Researcher: The target is a copper-binding protein from Rheinheimera: MSKTLGLMLLLSCSSANAMPHDAVNHAAHSAVAQTANAAQQKTTELTKATVRKIDLAQGKITLKHEAIKNIGMPPMTMVFKVADPAMLQGIALDDEVLFAAEKQDRKLLITVLEKQQKP

The starting nanobody, numbered sequentially, is: QVQLQESGGGLVQPGGSLRLSCAASGSISSILFIGWYRQVPGKERELVATIYRGGGTYFADSARGRFTISRGNAKNTVYLQMNNLKPEDTAVYYCWSVTDPEDPDGTWGQGTQVTVSS

Here is the predicted structure of the unmutated complex.
Amino acid sequence: MSKTLGLMLLLSCSSANAMPHDAVNHAAHSAVAQTANAAQQKTTELTKATVRKIDLAQGKITLKHEAIKNIGMPPMTMVFKVADPAMLQGIALDDEVLFAAEKQDRKLLITVLEKQQKP
Amino acid sequence: QVQLQESGGGLVQPGGSLRLSCAASGSISSILFIGWYRQVPGKERELVATIYRGGGTYFADSARGRFTISRGNAKNTVYLQMNNLKPEDTAVYYCWSVTDPEDPDGTWGQGTQVTVSS
């Protein structure tokens, strides 16, 4: 009957260690929680692509991309909307990029976009 | 534009098999790929499998090893063969395709119910 009470407490002790200053502010203002979730799990694998067109006004980017595994999309050239137009800053035509796309409900959005350095 | 119509759903016992069909009509030469998603009530649609114009296929981990996807030559029909079905495979199965490179949201069929229950 009383055999399992102690086991549940083992997991909680790691969170008490060096408790973040303000858990709400720390988690809300730093990307720590979101990056931990995305990077830790099967992080949507980043996909390689070459930039073919940028539409800053509409927040869109045309990518010649490799297969996007989490949504089952094959290699092709496709126009994507970015989740945040600020992602397009510093991106130029013919750049090599790594990106992540997610399909939630009816929308497909780029949620990560990183410029690669060419060798 | 294409239209997609699913069929082949039904009630099956655990361990059984079903074959779903996705019949495409309209501008079918424009189809870049066709795939299957599924949805349990209260959850988002999740990838099951896709088949590309060139014949390549991709499977979500939950489908790997139990499902196969193929294309019928005569009617631009895509089949999802589901074997060793489990209760957690119970869902509405949707066919999905993309034909326009400027519209990655694509087109969905109306869905077919698969129920795996004793």

Modeller: Every structure, and every gain, loss or lack of change, is computed rather than measured.

Researcher: The first step combines T50Q, Y52F, Y58Q and P104V. In CDR2, Thr50 hydrogen-bonds to the backbone of target Gly72, while Tyr52 and Tyr58 touch target Pro74 and Lys69. Pro104, in CDR3, meets target Met78 and Leu108. What happens?

Modeller: Predicted binding is much weaker. No reliable pose emerges, and no single replacement can be blamed.

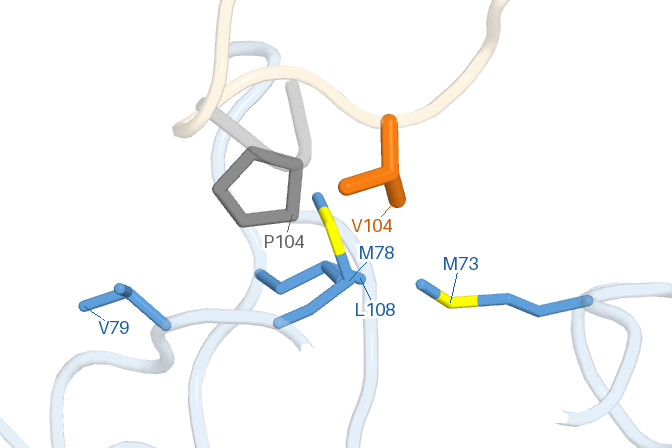
P104V near target Met78 and Leu108, with the old side chain gray, the new one orange and target residues blue. Here and below, any dashes link polar atoms that lie close in one sampled model; the discussion ignores those that don't recur across predictions.

Researcher: And Y52F alone, at the tyrosine touching target Pro74?

Modeller: Predicted binding is about the same. Phenylalanine keeps that contact, so the hydroxyl seems dispensable here. The starting sequence remains the working design.

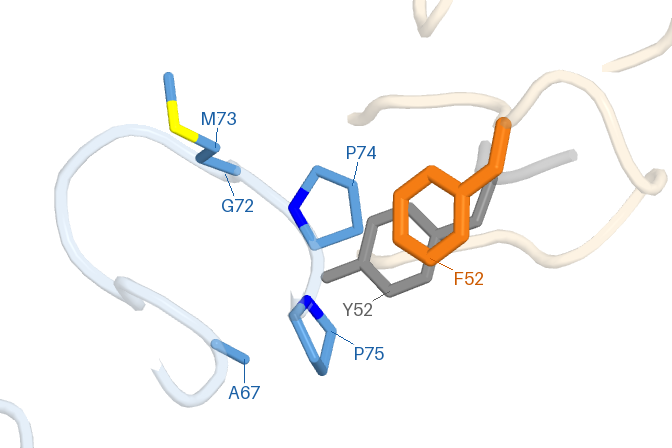
Y52F beside target Pro74 and Pro75.

Researcher: What about L32A, Y52R, Y58P and E102G? Leu32 in CDR1 touches target Met76, the tyrosines meet target Pro74 and Lys69, and Glu102 in CDR3 touches target Val79.

Modeller: That gives a large predicted loss, with no dependable pose. Removing two aromatic rings or loosening CDR3 could contribute, but their effects are inseparable.

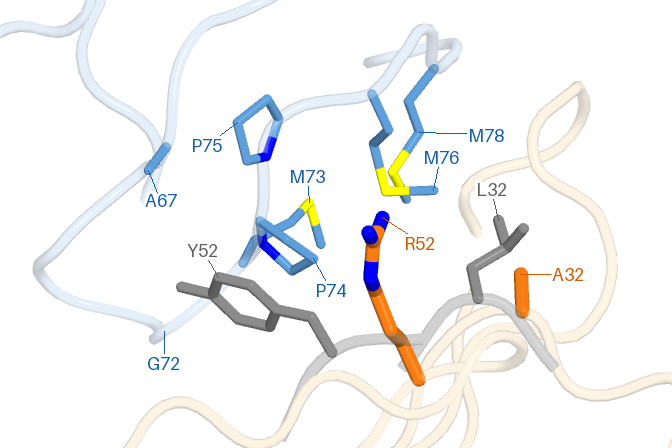
Y52R and L32A near target Pro74 and Met76.

Researcher: How does T50R fare, replacing the threonine bonded to target Gly72?

Modeller: It is predicted to bind more weakly. Its placement is uncertain, but long, charged arginine may fit poorly so close to the target's backbone.

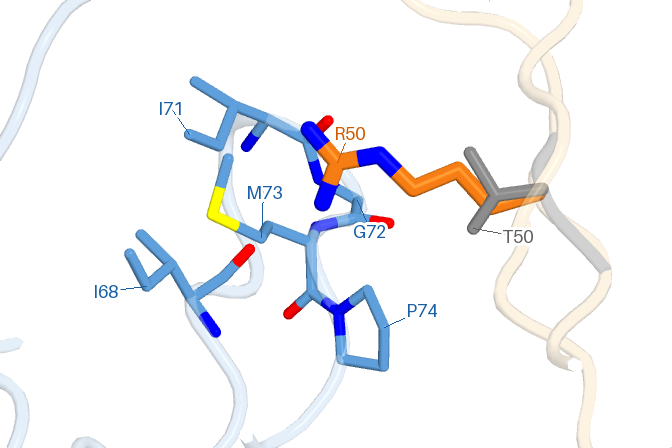
T50R overlaid on the earlier pose, near target Gly72.

Researcher: D105N is in CDR3. Asp105 touches target Lys107 and makes hydrogen bonds involving backbone atoms with target Lys103 and Leu108. What follows?

Modeller: Little change in predicted binding, so it is not kept. The pose shifts, Asn105 bonds to the backbone of target Arg106, and binder Glu102 gains a salt bridge with target Lys60. The new contacts may offset those lost.

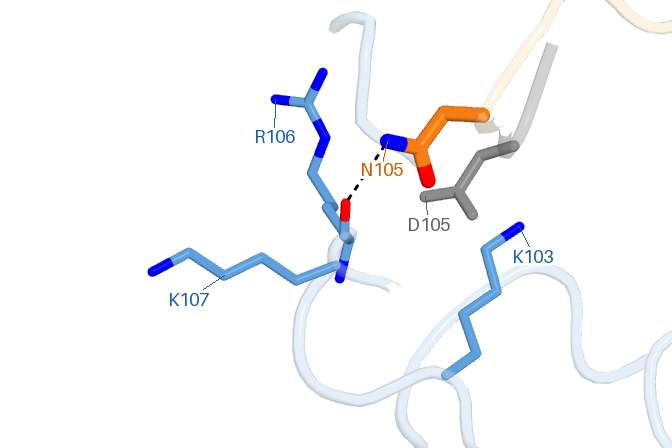
D105N near target Lys103, Arg106 and Lys107, with the old binder overlaid on the new pose.

Researcher: And P101D? This CDR3 proline shares a backbone-to-backbone hydrogen bond with target Val79.

Modeller: The variant is expected to be a weaker binder, and its pose is unresolved. Aspartate has the same backbone carbonyl, so proline may matter by holding it in position.

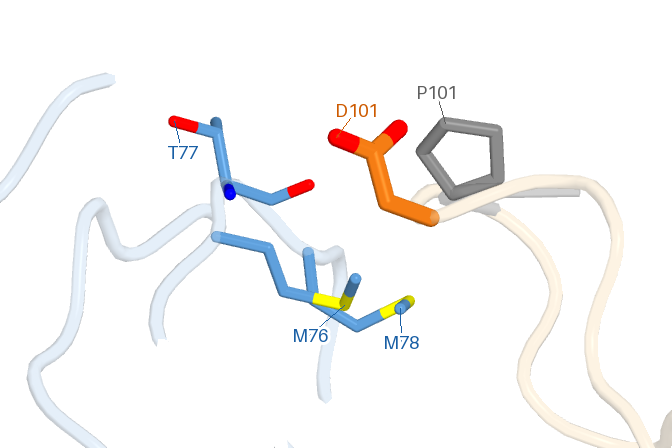
P101D overlaid on the earlier pose, near target Thr77 and Met78.

Researcher: What does F33Y do in CDR1, where Phe33 lies against target Met73, Pro74 and Met76?

Modeller: Predicted binding is essentially unchanged. In a different pose, tyrosine keeps those contacts and adds target Gly72, apparently without benefit. The working design retains Phe33.

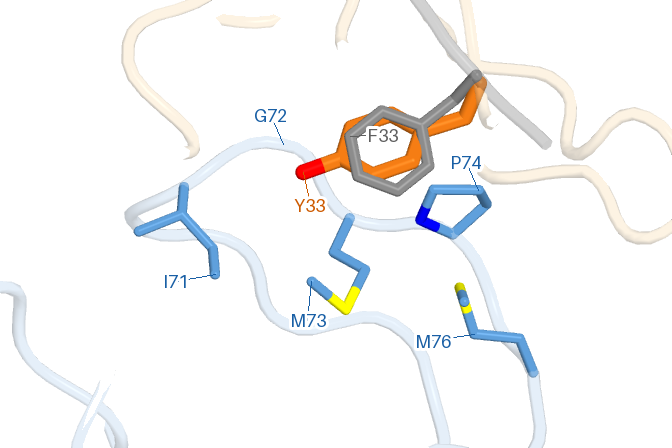
F33Y beside target Gly72, Met73, Pro74 and Met76.

Researcher: What of T50N, again at the threonine bonded to target Gly72?

Modeller: Predicted binding is weaker, with no trustworthy pose. Asparagine can also donate hydrogen bonds, so threonine's compact, branched shape may be what both it and arginine lack.

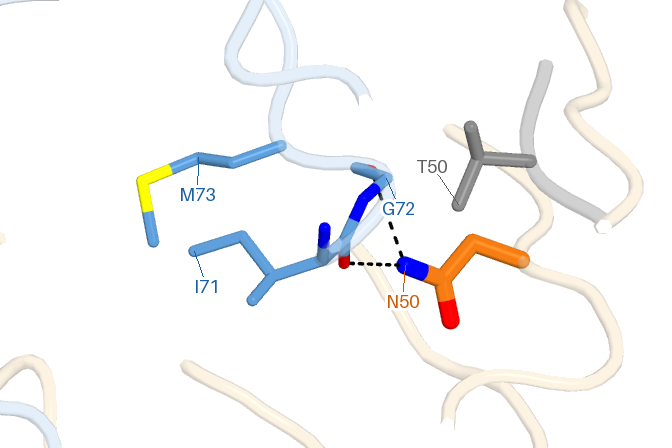
T50N near target Ile71, Gly72 and Met73.

Researcher: How about P104E, replacing the proline against target Met78 and Leu108?

Modeller: It is predicted to bind far more weakly. The geometry is uncertain, but glutamate probably sacrifices loop rigidity while bringing a charge to a nonpolar patch.

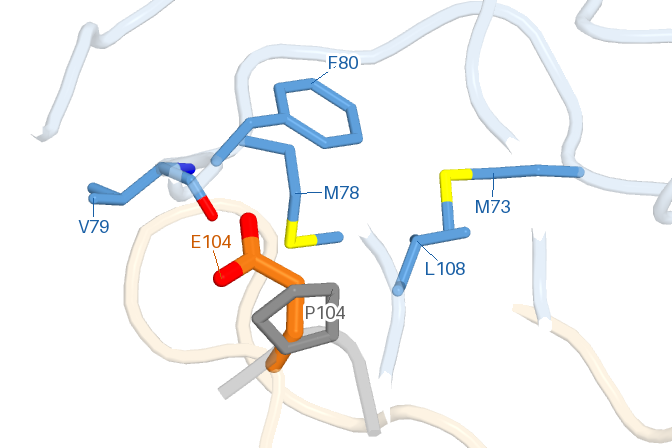
P104E overlaid on the earlier pose, near target Met78 and Leu108.

Researcher: Take I28T, Y52F, V98G and T99I together. Ile28 in CDR1 and Thr99 in CDR3 make no lasting contact, Tyr52 touches target Pro74, and Val98 in CDR3 touches target Met78. The result?

Modeller: A large predicted loss, without a settled pose. Y52F was neutral alone, so suspicion falls on the others. Stripping Val98 of its nonpolar side chain is one possible cause.

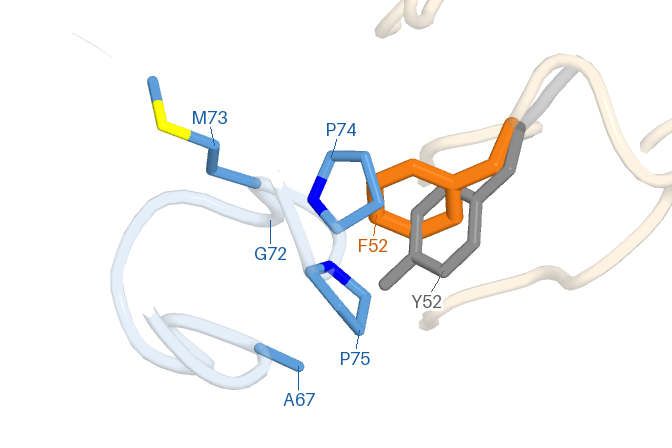
Y52F overlaid on the earlier pose, near target Pro74 and Pro75.

Researcher: What about F33S, Y52S, Y58G and D105P? The three aromatics cover target Lys69, Met73, Pro74 and Met76, while Asp105 meets target Lys103, Lys107 and Leu108.

Modeller: This is expected to be a much weaker binder, and it cannot be placed reliably. Considerable aromatic surface disappears and proline constrains the CDR3 backbone, though neither effect is isolated.

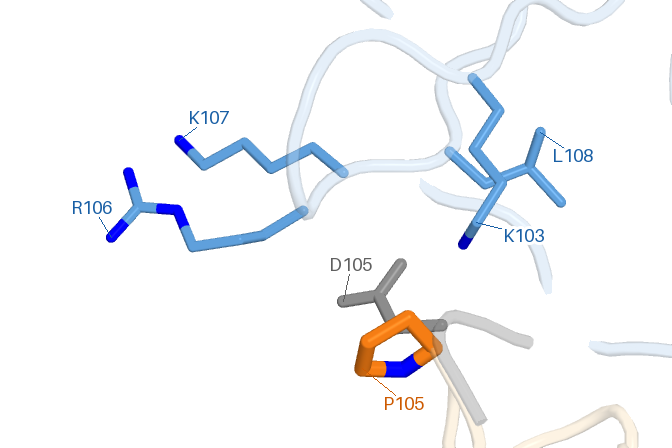
D105P overlaid on the earlier pose, near target Lys103, Lys107 and Leu108.

Researcher: And F33V, Y52L, Y58D and P101F? Those aromatics cover the same target residues, and Pro101 bonds to target Val79.

Modeller: Predicted binding is far weaker, again with an uncertain pose. Losing Pro101 may contribute, as P101D suggests, but so may the other replacements.

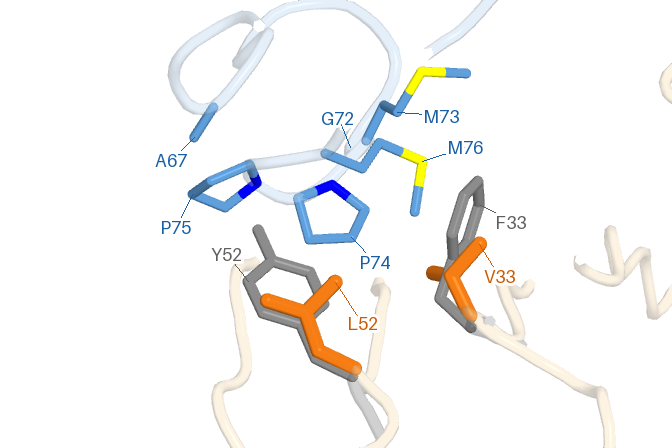
F33V and Y52L overlaid on the earlier pose, near target Pro74 and Met76.

Researcher: How does F33G do alone, removing the ring against target Met73, Pro74 and Met76?

Modeller: It is predicted to bind more tightly and becomes the working design. Gly33 makes no lasting contact, but the pose shifts. Binder Leu47, in the framework, moves from target Gly72 to Pro74, both CDR2 tyrosines reach target Pro75, and binder Pro104 leaves target Met78. A bulky ring at 33, whether phenylalanine or tyrosine, may obstruct a better fit.

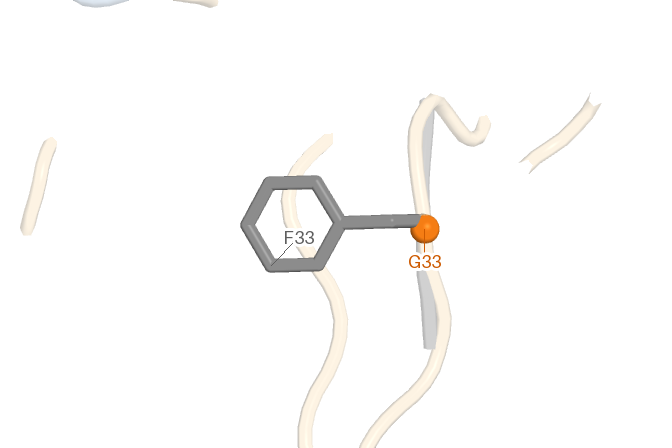
F33G, with the old binder overlaid on the new pose.

Researcher: What does V98L do on that background, where Val98 touches target Met76 and Met78?

Modeller: It brings a predicted gain and is carried forward. Leucine touches both methionines, and contact with target Met76 passes from binder Trp96 to Tyr52. The longer nonpolar side chain probably fills the space beside these flexible residues better.

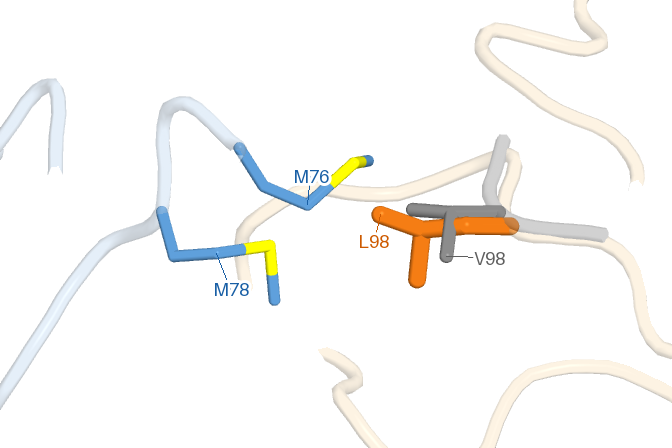
V98L beside target Met76 and Met78.

Researcher: And I28T alone, where isoleucine has no lasting contact?

Modeller: Predicted binding hardly moves. Threonine also stays clear of the target, which probably explains why. The working design keeps Ile28.

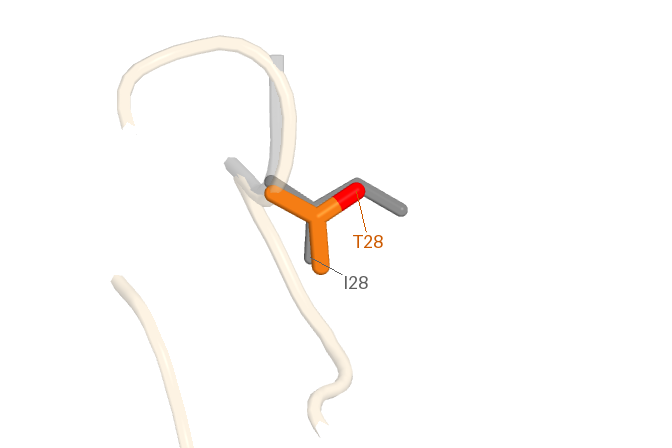
I28T, with no target residue close enough to draw.

Researcher: What about P104G? Pro104 now touches target Lys103, Arg106, Lys107 and Leu108.

Modeller: Predicted binding is much weaker, and no convincing pose remains. Glycine adds no charge, so this and P104E together suggest that proline's ring and rigidity are what matter.

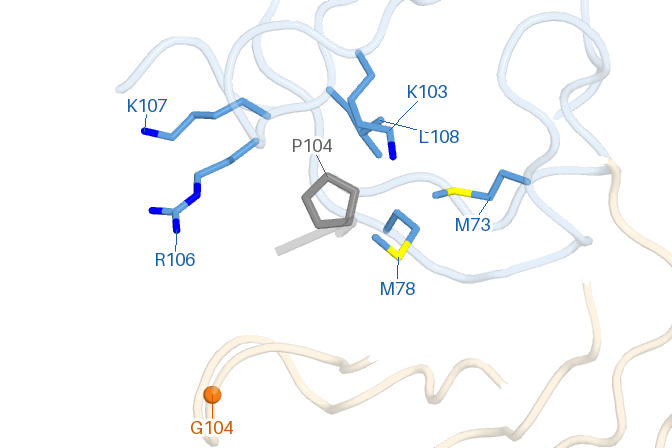
P104G overlaid on the earlier pose, near target Arg106, Lys107 and Leu108.

Researcher: How do I28T, L32E, G33A and E102W fare together? Ile28 and Gly33 have no lasting contacts, and Leu32 only grazes target Met76. Glu102 touches target Val79 and forms a salt bridge with target Lys60.

Modeller: The variant is expected to be a stronger binder, and all four replacements are kept. The pose shifts. Thr28 and Glu32 make no lasting contact, while Ala33 reaches target Met76. Trp102 lies against target Lys60, Val79, Lys81 and Lys107, with a backbone hydrogen bond to Lys107. Its broad ring may suit the lysines' hydrocarbon stems enough to outweigh the lost salt bridge, but no replacement can be credited alone.

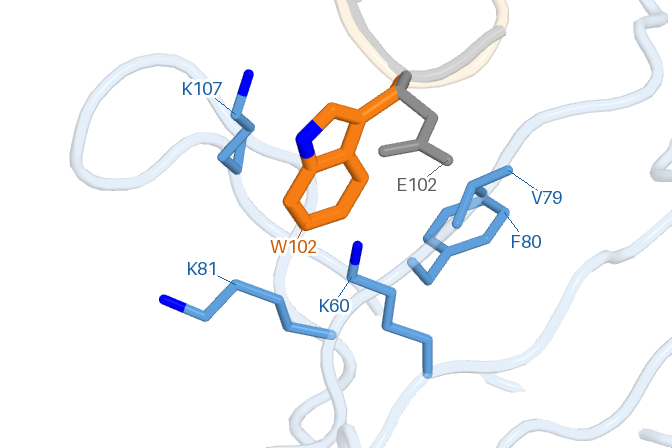
E102W among target Lys60, Val79, Lys81 and Lys107.

Researcher: Which design is best overall?

Modeller: That one, carrying I28T, L32E, F33A, V98L and E102W relative to the start. It is predicted to bind far more tightly, with a confidently modelled interface: QVQLQESGGGLVQPGGSLRLSCAASGSTSSIEAIGWYRQVPGKERELVATIYRGGGTYFADSARGRFTISRGNAKNTVYLQMNNLKPEDTAVYYCWSLTDPWDPDGTWGQGTQVTVSS

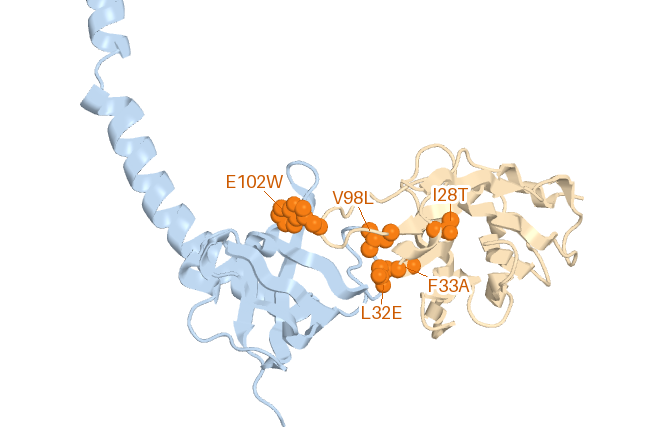
The final complex, with the target pale blue, the binder pale orange and side chains that differ from the start as orange spheres.

Researcher: What does this target want from a binder?

Modeller: The predictions favor nonpolar cover for the target's stretch from Pro74 to Met78. Binder Leu47, Thr50 and Trp96 meet Pro74, Tyr52 and Tyr58 meet Pro75, and Leu98 spans both methionines. Hydrogen bonds from binder Tyr37 and Tyr52 engage the target's backbone at Gly72 and Pro75. Position 33 does best small, probably leaving room for this arrangement.

In CDR3, they favor proline at 101, bonded to target Val79, and at 104, against target Arg106, Lys107 and Leu108. Tryptophan at 102 appears to suit the target's lysines, though it is seen only in combination. Asp105 forms salt bridges with target Lys103 and Arg106, although asparagine was tolerated on the starting background. They argue against arginine or asparagine at 50, against replacing either CDR3 proline and, less certainly, against removing both CDR2 rings together.